# Substitutions in a nanobody against a PD-(D/E)XK nuclease family protein

The surface covered by this nanobody was made of strands, a neighbouring helix and the loops beside them. It belonged to a PD-(D/E)XK nuclease family protein from Rickettsieae.

Target sequence: MTLISQELKTEVTIGTNLNDDAKIGRIDLLAIDAKTITIIDYKSDANPPKNRQLVKESYIDQLNFYRHIVAKLYPDNEIICKILWLEGSSFMTIRHC

Starting nanobody: EVQLLESGGGLVQAGDSLRLSCAASGRLSDVLILGWFRQAPGKEREFVAAILRKADNTYYADSVKGRFTISRDNAKNTVYLQMNSLKPEDTAIYYCAASRILKLNLRLLPSQVAYWGQGTQVTVSS

Modelled complex:
């Protein structure tokens, strides 16, 4: 039976191998739904960018790292990446993370 | 928080099959990987198999690959270990394990396990 309720997980440790030179990260908020998985990363920048083209490349690389792992583990789910800019409490969707 | 209860252990002869069950209860949203470890007398606890709680990914230790199969029934919050072609060296206490981490290589280290079951004895006589 397909679950329709969303499971929310905070501070999820994530990585490829975790026992060698593998990169290790931590997802701030991971929401798992039947069709969709949403990766949310919080950023406290004082002057959040007005559009995604101005987002620091390192932030995009971080989301790409998370998306890579999640997409391989959950191949049947749509993966959505978002940045929550804490200054101003606004979400920005990163379509090609 | 999360409780893991193993069952299905026992005494069997070499070549027999046995199926272990692990019933999980509590805050299961904390759990991303479920698996099995085993500990033979005088040895360290070793990884056996793991499965992703909400996907089909599995991983097996080389010593059991091809003989053991891990599976799950999410409706019953239960993970199974089907053990075929059992050998005396499979004799051990088998522990259910749950982890909160997300990793591509599902082979867990004991330090990466957040919750352990109490174990069930499997004894394989020659």
């Amino acid at each position: 039976m397909t679950l329709i309720s969303q499971e929310l997980k905070t501070e999820v440790t994530i990585g490829t191998n975790l026992n060698d030179d593998a990169k290790i990260g931590r997802i701030d908020l991971l929401a798992i739904d039947a069709k969709t998985i949403t990766i949310i990363d919080y950023k406290s920048d004082a002057n959040p960018p007005k559009n995604r083209q101005l987002v620091k490349e390192s932030y995009i690389d971080q989301l790409n790292f998370y998306r890579h792992i999640v997409a391989k583990l959950y191949p049947d789910n749509e993966i959505i990446c978002k940045i929550l800019w804490l200054e101003g409490s606004s979400f920005m969707t990163i379509r090609h993370c | 928080e999360v409780q893991l209860l193993e069952s299905g252990g026992g005494l069997v002869q070499a070549g027999d099959s046995l199926r272990l069950s692990c019933a999980a209860s509590g805050r299961l949203s904390d759990v991303l990987i479920l698996g099995w470890f085993r500990q033979a007398p005088g040895k360290e606890r070793e990884f056996v198999a793991a499965i992703l709680r909400k996907a089909d990914n599995t991983y097996y230790a080389d010593s059991v690959k091809g003989r053991f199969t891990i599976s799950r029934d999410n409706a019953k919050n239960t993970v199974y270990l089907q053990m075929n072609s059992l050998k005396p060296e499979d004799t051990a206490i088998y522990y259910c394990a749950a982890s909160r981490i997300l990793k591509l290589n599902l082979r867990l280290l004991p330090s990466q396990v957040a919750y352990w079951g109490q174990g069930t004895q499997v004894t394989v006589s020659s």

Numbering is sequential along each chain and follows no antibody scheme. Every structure and binding effect described here was predicted by computer, not measured.

In the starting model, the binder's CDR3 loop formed backbone hydrogen bonds with target Thr13, Gly15 and Thr16 and reached the helix at Ile69, Lys72 and Leu73. CDR2 met target Glu7, Leu73 and Tyr74, while CDR1 touched Lys9. Each candidate was built from, and compared with, the best design so far, called the template.

## Leu104→Ala

The predicted effect of Leu104→Ala in CDR3 was strongly negative. Leucine had rested against target Thr16, Ile69, Lys72 and Leu73, with its backbone bonded to Gly15 and Thr16. The candidate could not be placed reliably on the target, perhaps because alanine was too short to reach the helix.

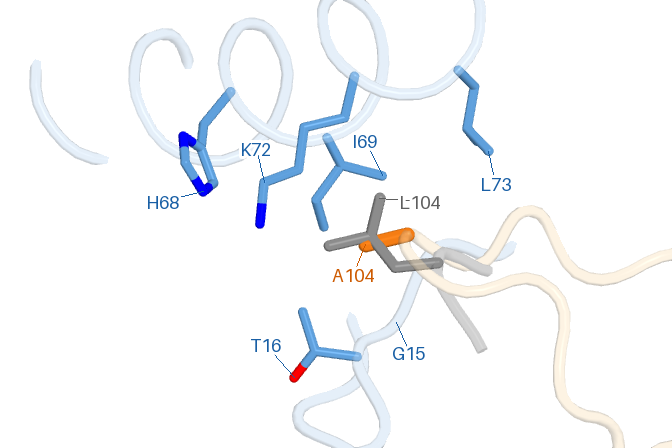
Leu104→Ala, with the old side chain gray, the new one orange and target residues, including Thr16, Ile69 and Lys72, blue. Only one of the repeated predictions is pictured each time, with dashes for its possible hydrogen bonds; only those that persist from model to model count as bonds in the text.

## Gln112→Val

With Gln112→Val in CDR3, the candidate underperformed the template in silico by a wide margin. Glutamine had only grazed target Leu18, yet no dependable binding arrangement emerged with valine. So slight a contact did not explain the loss.

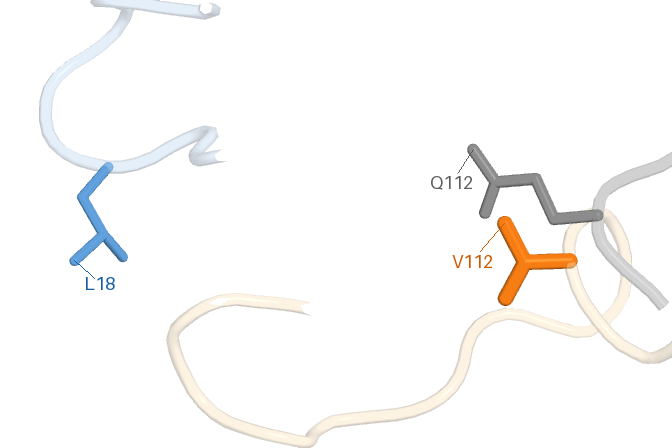
Gln112→Val beside target Leu18.

## Leu52→Met

Leu52→Met in CDR2 had a large negative predicted effect. Leucine had sat against target Leu73 and Tyr74, and the new complex was too uncertain to read. Since methionine is also hydrophobic, leucine's branched shape may have mattered.

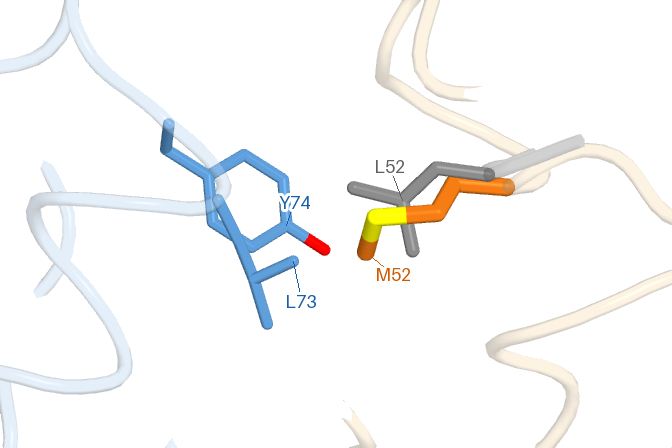
Leu52→Met beside target Leu73 and Tyr74.

## Leu102→Ala + Leu104→Ile

The CDR3 pair Leu102→Ala + Leu104→Ile greatly underperformed in silico. Binder Leu102 had contacted target Ile14, Leu73 and Tyr74 while pairing its backbone with Thr13 and Gly15. Alanine removed most of that side chain, and isoleucine moved the branch at 104 closer to the backbone. No trustworthy complex resulted, and either substitution could have been responsible.

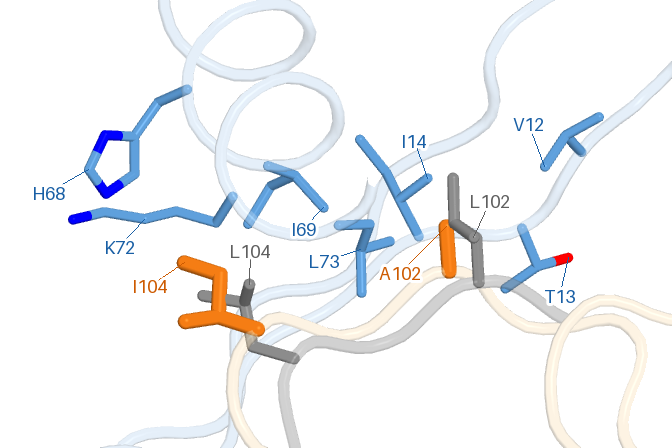
Leu102→Ala + Leu104→Ile among target residues including Ile14, Ile69 and Leu73.

## Leu104→Asp

For Leu104→Asp, the predicted effect was negative, though less severe than for alanine. Leucine's broad contact with the target helix gave way to an uncertain placement. An acid might have drawn some benefit from target Lys72, but apparently too little on so short a side chain.

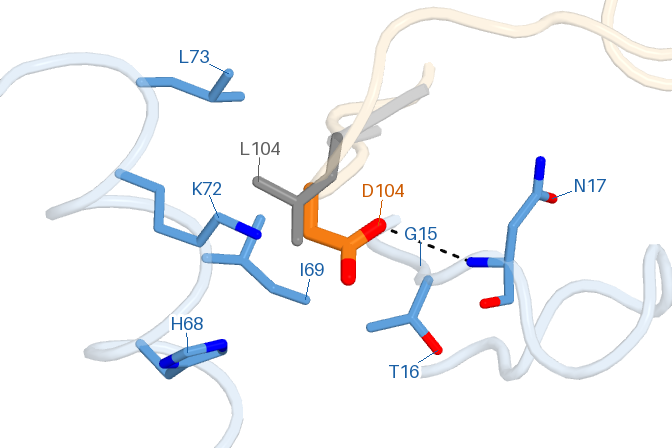
Leu104→Asp near target His68, Ile69 and Lys72.

## Leu52→Asn + Asn105→Ser

Together, Leu52→Asn + Asn105→Ser had a strongly negative predicted effect. The first put a polar amide where leucine had met target Leu73 and Tyr74. The second shortened a CDR3 residue whose backbone had bonded to target Thr16. Lost hydrophobic contact was a plausible cause, but the model was unreliable and the substitutions were not tested separately.

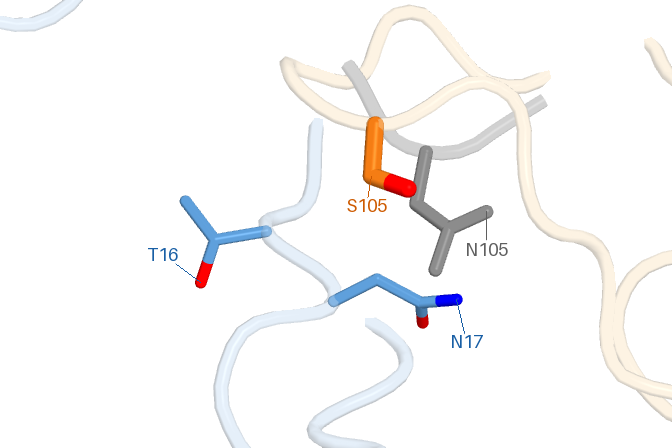
Asn105→Ser beside target Thr16 and Asn17.

## Leu102→Met

Leu102→Met underperformed heavily in silico. Leucine had bridged target Ile14 on the strand and Leu73 on the helix, whereas methionine gave no convincing fit. Hydrophobic character alone was apparently not enough here.

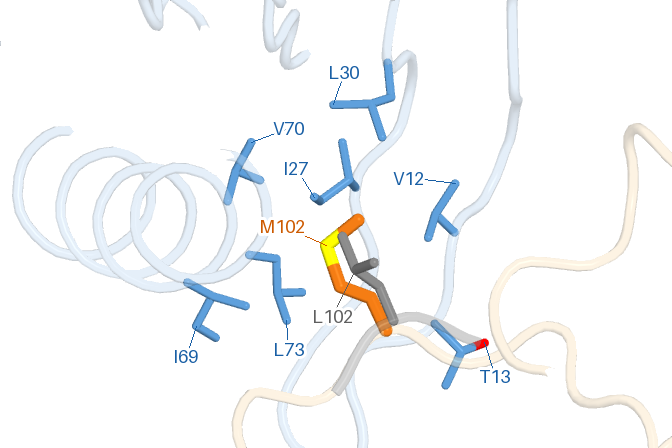
Leu102→Met among target residues including Val12, Leu30 and Leu73.

## Leu104→Trp

A large negative effect was predicted for Leu104→Trp. The bulky indole may have been hard to accommodate where leucine had lain between target Thr16 and the helix, although no reliable structure was available to show a clash.

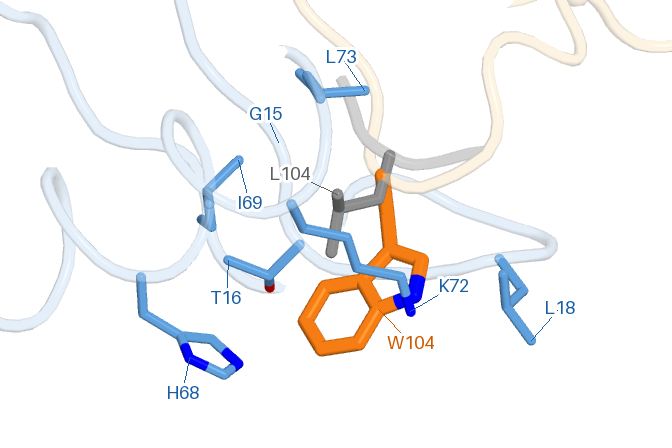
Leu104→Trp near target Thr16, His68 and Lys72.

## Leu102→Gln + Leu104→Phe

The candidate carrying Leu102→Gln + Leu104→Phe markedly underperformed in silico. Both leucines had touched target Leu73, and their replacements left the binding geometry unresolved. A polar amide in hydrophobic surroundings, a rigid ring against the helix, or both could have been the cause.

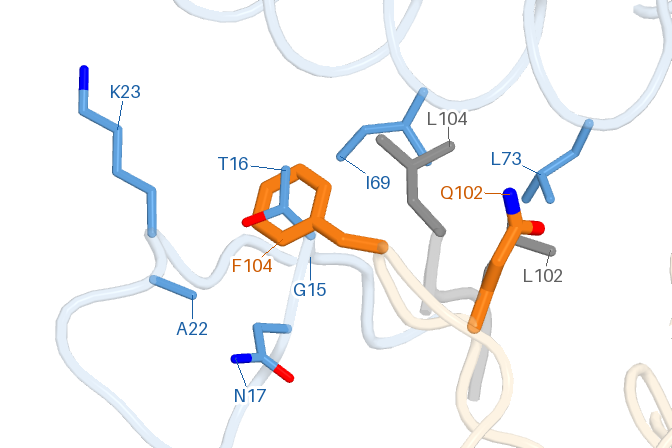
Leu102→Gln + Leu104→Phe laid onto the earlier design's pose, near target Thr16, Ile69 and Leu73.

## Leu104→Asn

The predicted effect of Leu104→Asn was sharply negative. No credible arrangement replaced leucine's contacts with the target helix. Asparagine offered neither leucine's hydrophobic surface nor aspartate's charge, which might explain why it lost more than the similarly sized acid. The starting design remained the template.

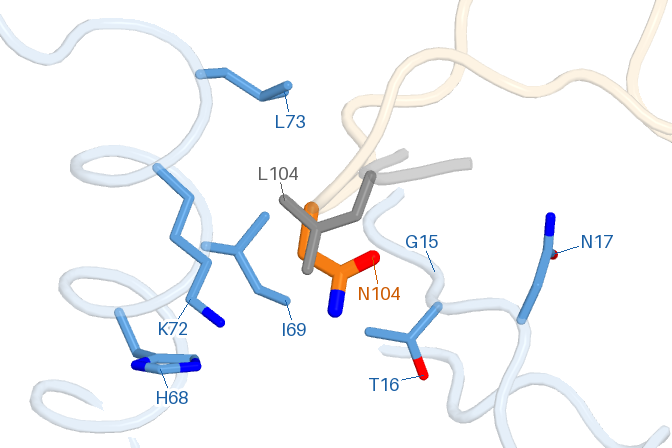
Leu104→Asn near target Thr16, Ile69 and Lys72.

## Lys54→Leu

Lys54→Leu in CDR2 outperformed the template in silico. Lysine had formed a salt bridge with target Glu7, whereas leucine lay against both Glu7 and Ile32. Binder Asn105 also gained contact with target Asn17.

Exposed salt bridges often contribute little because water competes for both charges, and binder Arg53 was available to pair with Glu7. Covering the hydrophobic Ile32 was probably worth more than a second positive charge. Leu54 was carried forward.

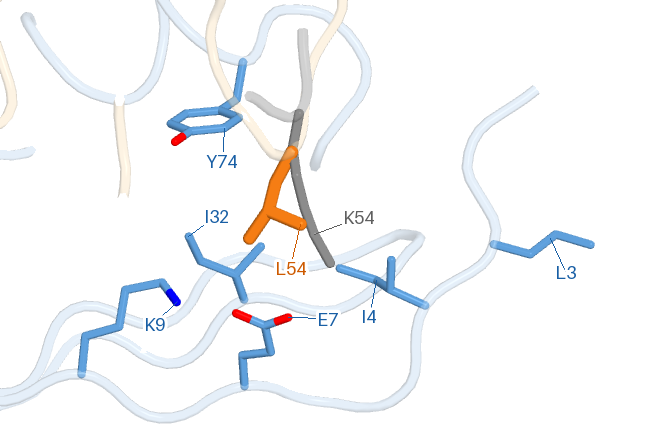
Lys54→Leu near target Glu7, Ile32 and Tyr74.

## Asn57→Thr

For Asn57→Thr in CDR2, the predicted effect was positive. Asparagine had simply leaned on target Leu73, while threonine hydrogen-bonded to that residue's backbone. Its compact, branched side chain may have held the hydroxyl in a suitable position.

CDR3 contacts shifted too. Binder Leu102 reached target Val12, and binder Leu106 reached target Leu73. Meanwhile, binder Leu104 lost contact with Leu73, and binder Asn105 lost a hydrogen bond to target Asn17. The gain may therefore have been partly indirect. Thr57 joined the template.

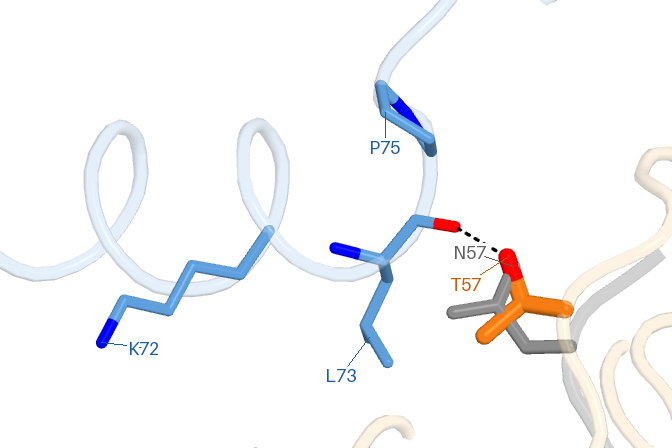
Asn57→Thr beside target Lys72, Leu73 and Pro75.

## Leu104→Glu + Gln112→Glu

In combination, Leu104→Glu + Gln112→Glu outperformed the template in silico. Glu104 kept leucine's contacts with target Thr16 and Lys72 and its backbone bond to Gly15. It gave up Ile69 and the backbone bond to Thr16, but added a hydrogen bond to target His68 and a salt bridge with Lys72. Binder Asn105 regained its bond to target Asn17. Gln112 had brushed target Asn17 and Leu18, whereas Glu112 made no lasting contact.

Glutamate is one methylene longer than aspartate, so it may have reached polar partners while still covering the surface. However, aspartate was tested on an earlier template, and neither glutamate was tested alone, so the credit belonged to the pair. Both were kept.

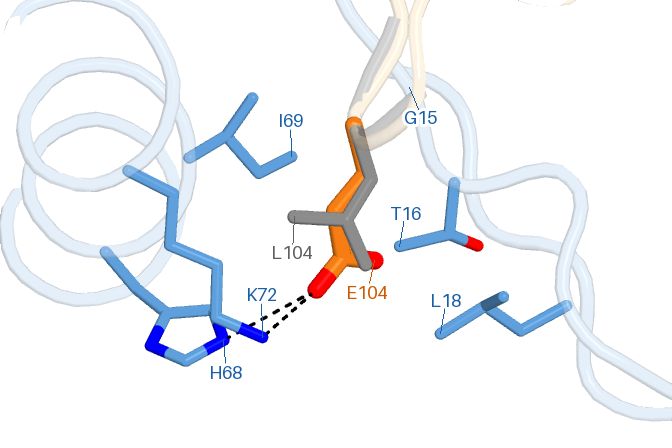
Leu104→Glu near target Thr16, His68 and Lys72.

## Ile33→Thr

Ile33→Thr in CDR1 had an essentially neutral predicted effect. Neither side chain held a steady contact with the target, which probably explained the indifference. Binder Glu104 picked up contact with target Ile69 without evident benefit, and the template kept Ile33.

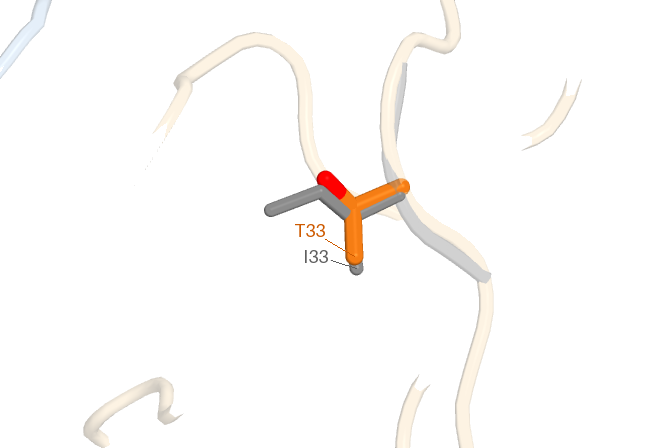
Ile33→Thr, with no target residue near enough to be drawn.

## Leu102→Glu

With Leu102→Glu, the candidate underperformed severely in silico. In the template, leucine nestled among target Val12, Ile14, Leu73 and Tyr74, but the glutamate variant had no well-defined placement. Burying a charge among these largely nonpolar side chains was probably costly. Leu102 stayed.

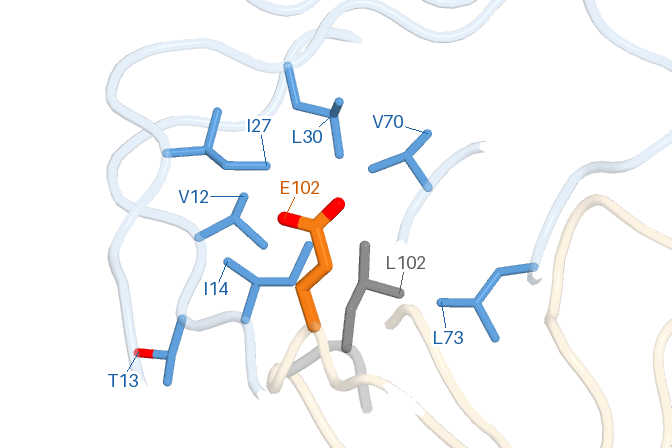
Leu102→Glu laid onto the earlier design's pose, near target Val12, Ile14 and Leu73.

## Leu32→Gln + Glu104→Pro

The predicted effect of Leu32→Gln + Glu104→Pro was strongly negative. In CDR1, glutamine kept leucine's contact with target Lys9, added a hydrogen bond to it and reached Val12. Pro104 touched target Asn17 and Ile69, but lost glutamate's bonds to Gly15, His68 and Lys72. Target Asn17 also lost its contact with binder Lys103 and its hydrogen bond with binder Asn105.

Proline has neither a charge nor a backbone amide hydrogen, so it plausibly disrupted CDR3, although its effect was not isolated. Neither substitution was kept.

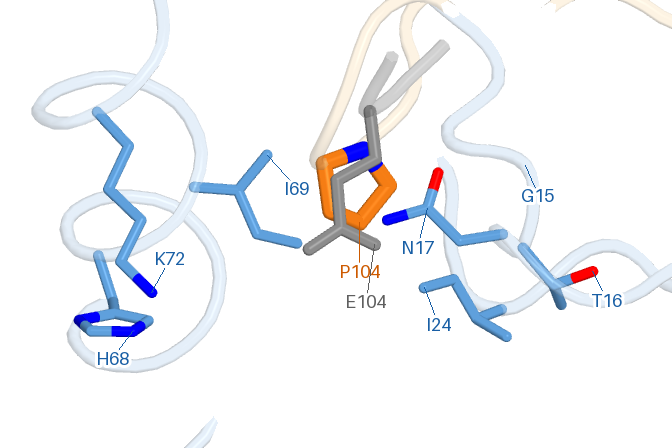
Glu104→Pro near target Gly15, Asn17, Ile69 and Lys72.

## What this target wants from a binder

The best design carried Lys54→Leu + Asn57→Thr + Leu104→Glu + Gln112→Glu. It far outperformed the starting nanobody in silico, and its interface was predicted with moderate confidence.

Final nanobody: EVQLLESGGGLVQAGDSLRLSCAASGRLSDVLILGWFRQAPGKEREFVAAILRLADTTYYADSVKGRFTISRDNAKNTVYLQMNSLKPEDTAIYYCAASRILKENLRLLPSEVAYWGQGTQVTVSS

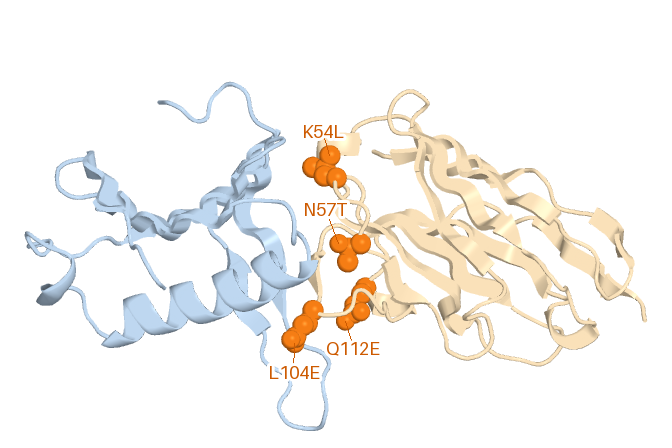
The final complex, with the target pale blue, the binder pale orange and side chains that differ from the start as orange spheres.

The predictions favored a CDR3 whose backbone paired with target Thr13 and Gly15, with leucines at binder positions 102 and 52 covering the hydrophobic patch around target Leu73 and Tyr74. Around that core, they favored leucine at 54 against target Ile32 and threonine at 57 bonded to the backbone of Leu73. At 104, they favored a glutamate reaching target His68 and Lys72, a preference seen only alongside binder Glu112.

They argued against replacing either core leucine, even with methionine, and against valine at 112. At 104, short side chains and tryptophan were disfavored, while isoleucine, phenylalanine and proline fared poorly in pairs that left their own effects uncertain.